Reshaping a nanobody against a cupin barrel protein

The surface this nanobody covers is mostly loop, including a histidine-rich stretch, bordered by short pieces of strand and an acidic helix near the end of the chain. It belongs to a Cupin 2 conserved barrel domain protein from Dethiosulfovibrio, possibly just one domain of that protein. All structures and binding effects here are computed, not measured, and may be mistaken.

Target sequence: MKDLFVDYSGVRPRLDNGDMVQKVLARGGKLMLAETAFPKKGAVLPDHSHDHEQVTYMVKGRLLFSVEGVRREIGPGDSVYIPANAVHGARVLEDGTVAVDAFTPQREDFLE

Starting nanobody: EVQLVESGGGLVQAGGSLRLSCVASGIISRHSILAWYRQPPGNERDWVATISPKGSTDADSVKGRFTVSRDNAKNTLYLQMNSLEPEDTATYYCWDQSNNIWGQGTLVTVSS

Predicted complex (target, then binder):
Amino acid sequence: MKDLFVDYSGVRPRLDNGDMVQKVLARGGKLMLAETAFPKKGAVLPDHSHDHEQVTYMVKGRLLFSVEGVRREIGPGDSVYIPANAVHGARVLEDGTVAVDAFTPQREDFLE
Amino acid sequence: EVQLVESGGGLVQAGGSLRLSCVASGIISRHSILAWYRQPPGNERDWVATISPKGSTDADSVKGRFTVSRDNAKNTLYLQMNSLEPEDTATYYCWDQSNNIWGQGTLVTVSS
Repeated sequence: MKDLFVDYSGVRPRLDNGDMVQKVLARGGKLMLAETAFPKKGAVLPDHSHDHEQVTYMVKGRLLFSVEGVRREIGPGDSVYIPANAVHGARVLEDGTVAVDAFTPQREDFLE
Repeated sequence: EVQLVESGGGLVQAGGSLRLSCVASGIISRHSILAWYRQPPGNERDWVATISPKGSTDADSVKGRFTVSRDNAKNTLYLQMNSLEPEDTATYYCWDQSNNIWGQGTLVTVSS
């Protein structure tokens, strides 16, 4: 049985590769929340797509974010909607940048 | 850890076909999101096609001509390239988006 409440201090990264640290937060049913931290300015998340819809919320730092070729700098409090299969990517503009992503359906690939 | 190795590149005349393979050294989950990219000479790496658990999508520049597929029993991602044009000349890379793992690439040259 998956817990409804997630204690952040107990969350381990699902991916940690020097350029980004990704953690799965609360999830259930058709929803998943994940956190991505970028330690270093200059890291690039390549243009990519997936069949999950996504909303990204900026916790801190700054990204140059692109969706289907439209580019915007986004910072704390900003959010972005990424439709299913839309090509999107980002460049990290500040050390210690943190974003949170909501997905529907859940990213089952993050649970393996 | 898991490594990806592309093969099947080579020289082909315009109008011809090639099938690229990307073999993983470990098991590719059915949930994995896998993709092909290409880097034309002197240019940036461009997204070509993605295969997600529920289907695939491809770039407008290759739509109708290229087909991405996977064989989970062989841990292999494929790119069937038909009606090749000189503009398709590039080094082709496979990418495991879920784990952020790239292959080393295979060169495709399309002559007029």

Residues are numbered sequentially along each chain, not by an antibody scheme. Each round makes one change to the running best, which is at first the starting nanobody.

Round 1. The binder's T57, in CDR2, rests against the target's N85. How does T57→V affect the bound state? Result: It is predicted to be stabilised, and V57 is carried forward. Valine keeps the N85 contact, and the binder's I33 gains one with the target's R107. Valine has threonine's branched shape without its hydroxyl, so it may spare the cost of burying a polar group that has no partner on the target.

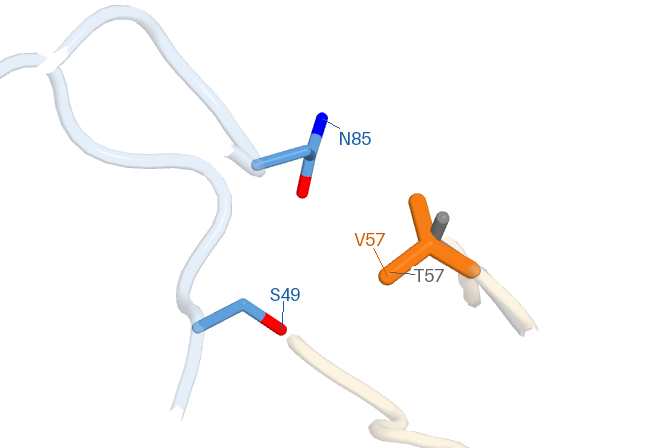
T57→V beside the target's S49 and N85, with the old side chain gray, the new one orange and target residues blue. In every panel, a dashed line is a polar contact in that particular model; only those that persist from model to model count as bonds in the text.

Round 2. In CDR3, the binder's N99 only grazes the target's R14 and L15. Is the N99→R variant predicted to be the better binder? Result: Yes, and R99 joins V57 in the running best. Arginine grazes the same residues, so the contacts do not explain the gain. A longer-range attraction to the acidic patch nearby is one possibility.

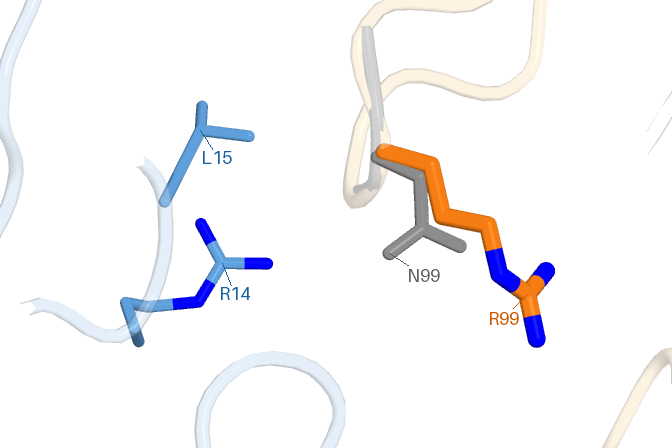
N99→R with the target's R14 and L15.

Round 3. The binder's P53, in CDR2, brushes the target's D51 and H52. Were the binder to carry P53→S, how would it fare against the running best? Result: Likely far worse, so proline stays. Serine makes no lasting contact, the binder's S52 loses its hydrogen bond and packing with the target's D51, and the binder's I33 leaves the target's H50. Proline's ring restricts the backbone and probably holds the loop in shape for its neighbours.

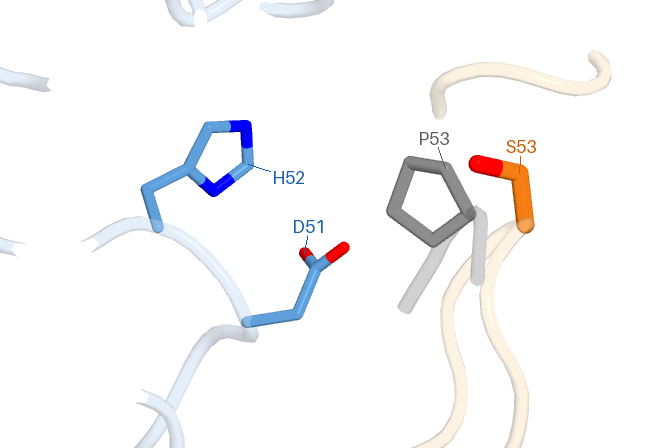
P53→S with the target's D51 and H52.

Round 4. The binder's S32, in CDR1, has no persistent contact with the target. What does S32→H do to the bound state? Result: It is predicted to be essentially unaltered, and the change is not kept. Histidine just reaches the target's D109 and E112, while the binder's I33 loses its contact with D109. The small gain and loss may cancel.

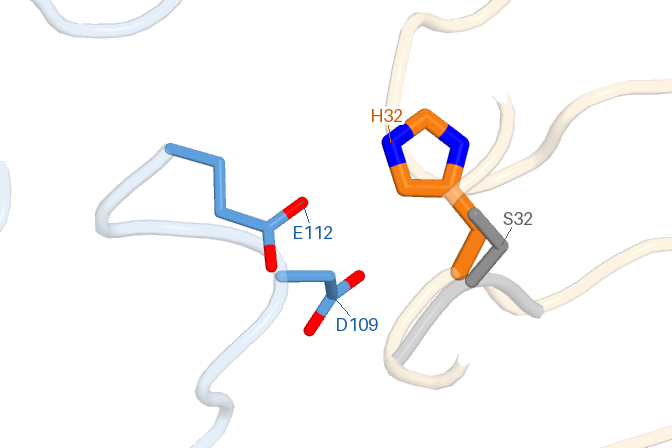
S32→H with the target's D109 and E112.

Round 5. The binder's P53 lies lightly against the target's D51 and H52. Is P53→Y predicted to give the better binder? Result: No, it is predicted to be far worse and is dropped. Tyrosine finds no stable partner, and the binder's S52 and I33 lose the same contacts as in round 3. That a small and a large side chain do similar damage suggests the missing proline matters more than the size of its replacement.

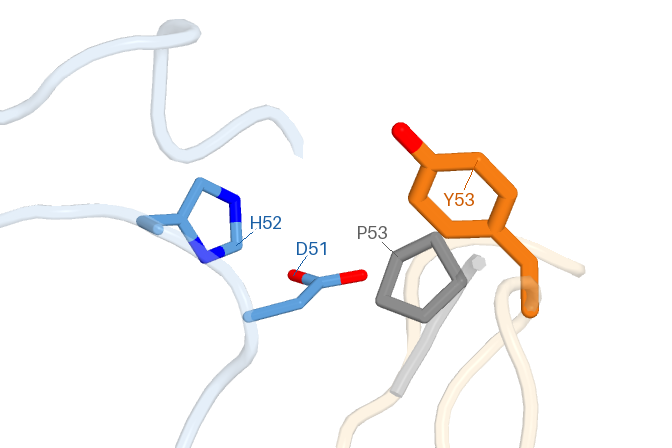
P53→Y with the target's D51 and H52.

Round 6. The binder's S98, in CDR3, hydrogen-bonds through its backbone to the target's R14, and both touches and hydrogen-bonds to the target's D109. How would a binder with S98→H compare with the running best? Result: Likely worse, so serine remains. Histidine keeps the R14 bond and reaches the target's F110, but its bond to D109 now goes to the backbone. The rigid ring may be a poor substitute for a hydroxyl beside that carboxylate.

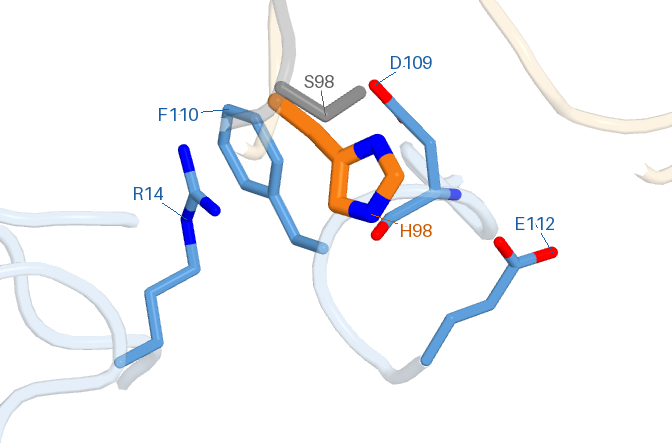
S98→H with the target's R14, D109, F110 and E112.

Round 7. In CDR1, the binder's S29 hydrogen-bonds to E112, the target's terminal residue. How would you characterise the impact of S29→L on the bound state? Result: It is predicted to be strongly destabilised, and the change is discarded. Leucine has no dependable contact with the target. A hydrocarbon side chain cannot donate a hydrogen bond to glutamate, which probably costs CDR1 an anchor.

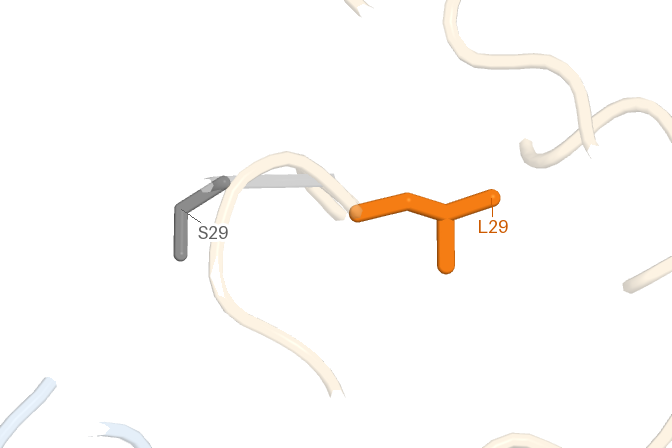
S29→L with the old binder laid onto the new pose, where no target residue is close enough to be drawn.

Round 8. The binder's N100, in CDR3, only skims the target's L15 and N17. Is the N100→F variant predicted to bind better? Result: Yes, and F100 joins V57 and R99 in the running best. The phenyl ring settles against the target's L15, M20, L45 and P46. These form a nonpolar patch that the short, polar asparagine leaves largely unused, and covering it is the likely source of the gain.

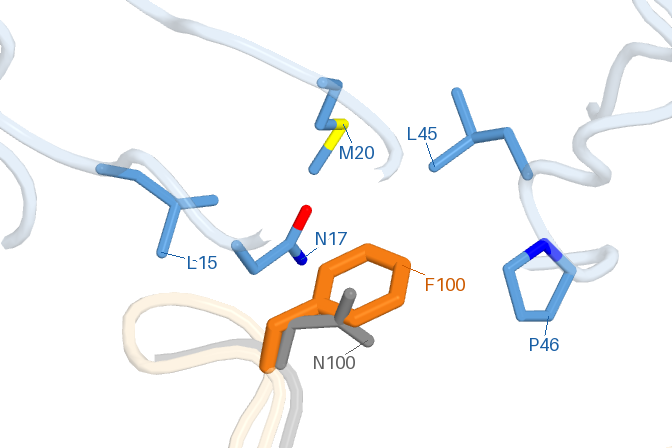
N100→F with the target's L15, N17, M20, L45 and P46.

Round 9. The binder's S98 bonds to the target's R14 and D109. Were it to carry S98→R, how would the binder fare? Result: Likely on par with the running best, which stands. Arginine keeps the R14 bond and still touches D109, but trades the D109 hydrogen bond for a salt bridge and a hydrogen bond to the backbone of the target's E112. The binder's Q97 also loses the target's H48, and its F100 loses the target's L15. These losses may offset the new charge pair.

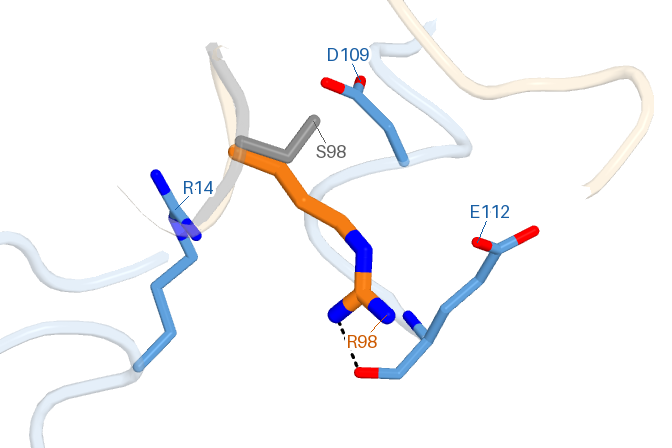
S98→R with the target's R14, D109 and E112.

Round 10. The binder's Q97, in CDR3, lies against the target's H48 and hydrogen-bonds to the target's R107 and S49 backbone. What is the effect of Q97→N on the bound state? Result: It is predicted to be destabilised, so glutamine stays. Asparagine keeps only the H48 contact, while the binder's W95 and F100 part from the target's H48 and P46, respectively. One carbon shorter, the same amide probably cannot reach its partners.

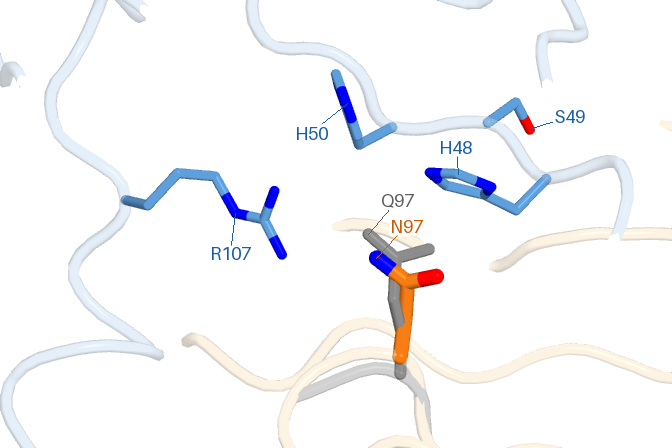
Q97→N with the target's H48, S49, H50 and R107.

Round 11. The binder's S52, in CDR2, nestles against the target's D51 and hydrogen-bonds to its backbone. Is S52→T predicted to make the better binder? Result: No, it is predicted to be worse and is set aside. Threonine bonds to the D51 side chain instead. The binder's K54 gains a salt bridge to D51 but loses its own backbone bond there, and the binder's I33 leaves the target's H50. The added methyl seems to disturb a close fit.

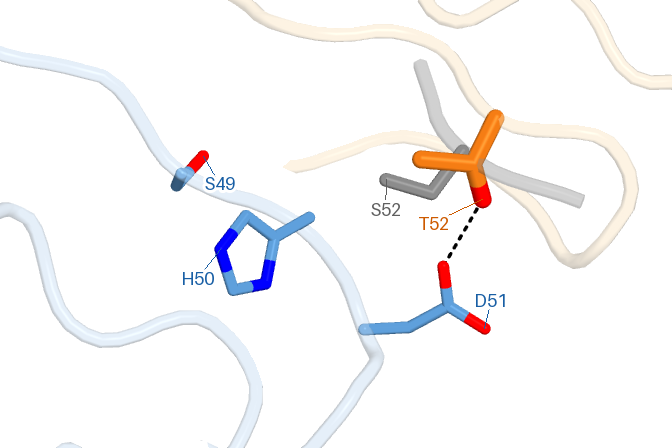
S52→T with the target's S49, H50 and D51.

Round 12. The binder's S52 holds the backbone of the target's D51. How would a binder with S52→R fare against the running best? Result: Likely far worse, so serine is retained. Arginine forms a salt bridge with D51 and a hydrogen bond with the target's N85, but the backbone bond goes. The binder's I33, W47 and T50 also lose the target's H50, V87 and S49, respectively. As with threonine, extra bulk probably displaces the neighbours, despite the matching charge.

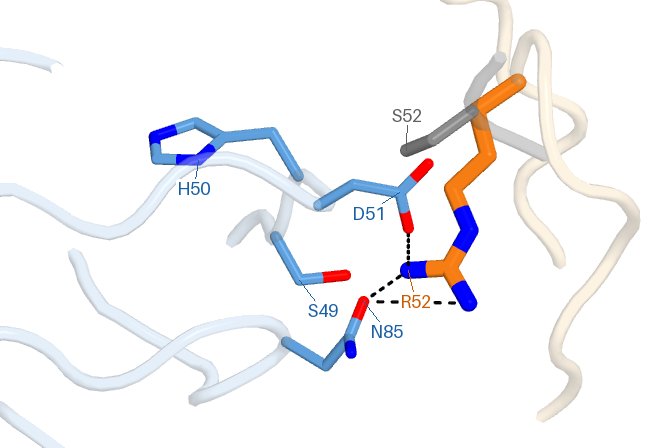
S52→R with the target's S49, H50, D51 and N85.

Round 13. The binder's S98 links the target's R14 and D109 through hydrogen bonds. How does S98→T affect the bound state? Result: It is predicted to be about unchanged, and the running best keeps serine. Threonine reproduces serine's contacts. Its hydroxyl can serve D109 in the same way, and unlike the binder's position 52, this site appears to have room for a methyl.

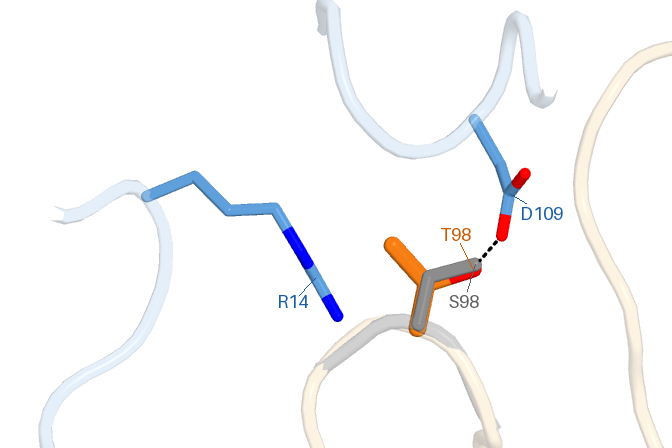
S98→T with the target's R14 and D109.

Round 14. The binder's Q97 touches the target's H48 and bonds to the target's S49 and R107. Is the Q97→L variant predicted to be the better binder? Result: No, it is predicted to be worse and is not adopted. Leucine leans on the target's H48 and H50 but makes neither hydrogen bond, and the binder's F100 loses the target's L15. Taken with asparagine, this suggests the site needs both glutamine's reach and its polar tip.

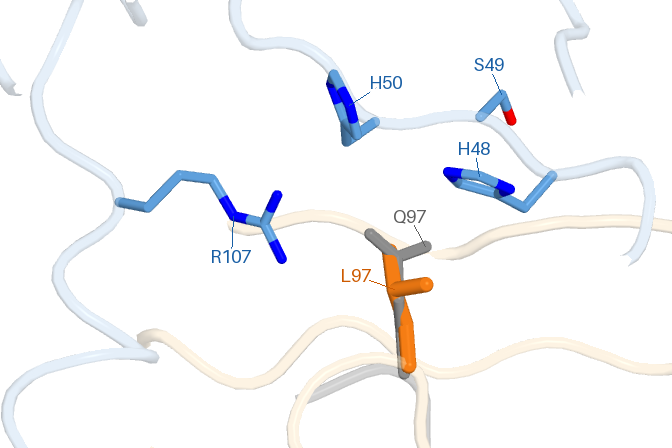
Q97→L with the target's H48, S49, H50 and R107.

Round 15. The binder's P53 makes only glancing contact with the target's D51 and H52. Were the binder to carry P53→I, how would it compare? Result: Likely worse than the running best, so proline stays. Isoleucine does not engage the target, and the binder's S52 and I33 again lose the target's D51 and H50. The penalty is milder than with serine or tyrosine, perhaps because a branched side chain partly restrains the backbone.

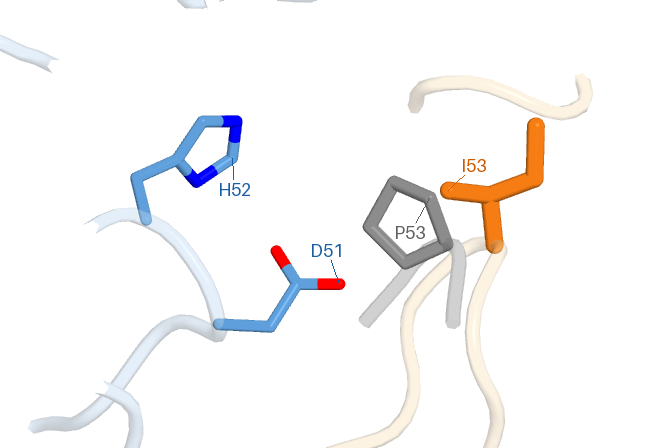
P53→I with the target's D51 and H52.

Round 16. The binder's S29 has a hydrogen bond to the target's E112. What impact does S29→G have on the bound state? Result: It is predicted to be greatly destabilised, and the change is rejected. Glycine scarcely meets E112, although the backbones of the binder's R30 and H31 now bond to it. The binder's I33 loses the target's H50, and its S52 loses the target's D51. Without the hydroxyl, a more flexible CDR1 may rearrange at the expense of CDR2.

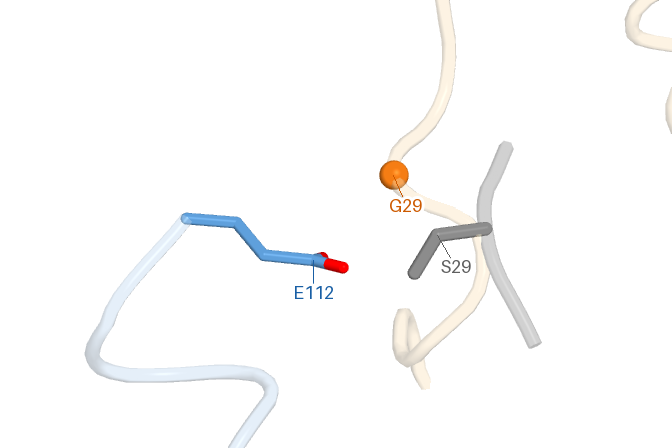
S29→G with the target's E112.

Round 17. The binder's S29 pairs with the target's E112 through a hydrogen bond. Is S29→H predicted to bind better? Result: No, it is predicted to be worse, and serine remains. Histidine touches E112 without bonding to it. The binder's H31 loses E112, its I33 loses the target's H50, and its S52 loses the bond to the target's D51 backbone. Every replacement tried at 29 forfeits serine's hydrogen bond, the likely common cause.

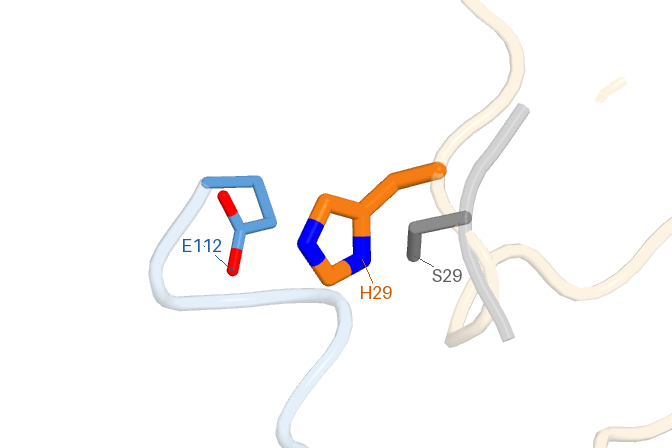
S29→H with the target's E112.

Round 18. The binder's R99 sits at the fringe of the target's R14 and L15. How would a binder with R99→Y fare against the running best? Result: Likely worse, so arginine is kept. Tyrosine gains a hydrogen bond to the backbone of the target's E112, so the contacts alone do not account for the decline. Both neutral residues seen here trail arginine, which is consistent with a benefit from positive charge.

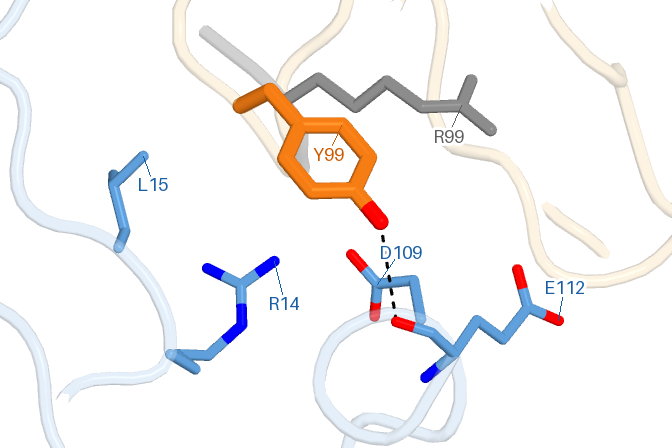
R99→Y with the target's R14, L15, D109 and E112.

The best design overall is the one from round 8, carrying T57→V/N99→R/N100→F. It is predicted to bind far better than the starting nanobody, and its interface is modelled with confidence.

Final nanobody: EVQLVESGGGLVQAGGSLRLSCVASGIISRHSILAWYRQPPGNERDWVATISPKGSVDADSVKGRFTVSRDNAKNTLYLQMNSLEPEDTATYYCWDQSRFIWGQGTLVTVSS

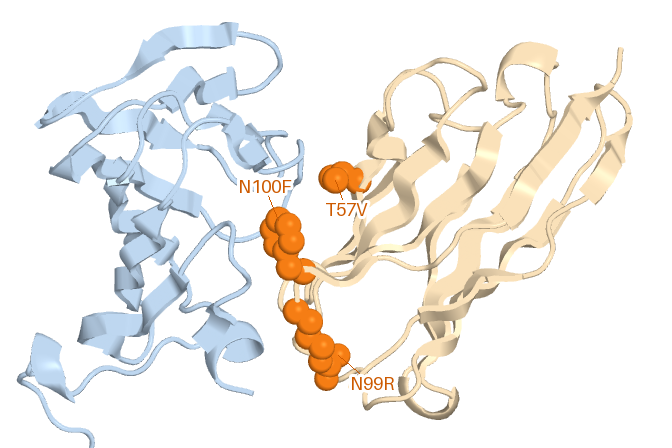
The whole final complex, with the target pale blue, the binder pale orange and the side chains of T57→V/N99→R/N100→F as orange spheres.

What does this target want from a binder? The predictions favor nonpolar cover for its L15, M20, L45 and P46, supplied by the binder's F100, with the binder's W95 and W102 also meeting P46. They favor valine over threonine at binder position 57, against the target's N85, and arginine at binder position 99, possibly for its charge.

Along the target's histidine-rich loop, the predictions favor precise fit. On the binder, that means glutamine at 97 to reach the target's S49 and R107, a small serine at 52 for the target's D51 backbone, and proline at 53, apparently to shape CDR2. The binder's Y37, T50 and K54 add hydrogen bonds to the target's D47, S49 and D51, though these positions are untested. At the target's acidic end, the binder's S29 is favored opposite E112, while binder position 98, beside D109, accepts serine, threonine or arginine about equally.

The predictions argue against replacing the binder's P53 or S29, enlarging its S52, shortening its Q97 or making it nonpolar, and placing histidine at 98 or tyrosine at 99. A new salt bridge or hydrogen bond brings no predicted gain here when it comes at the cost of neighbouring contacts.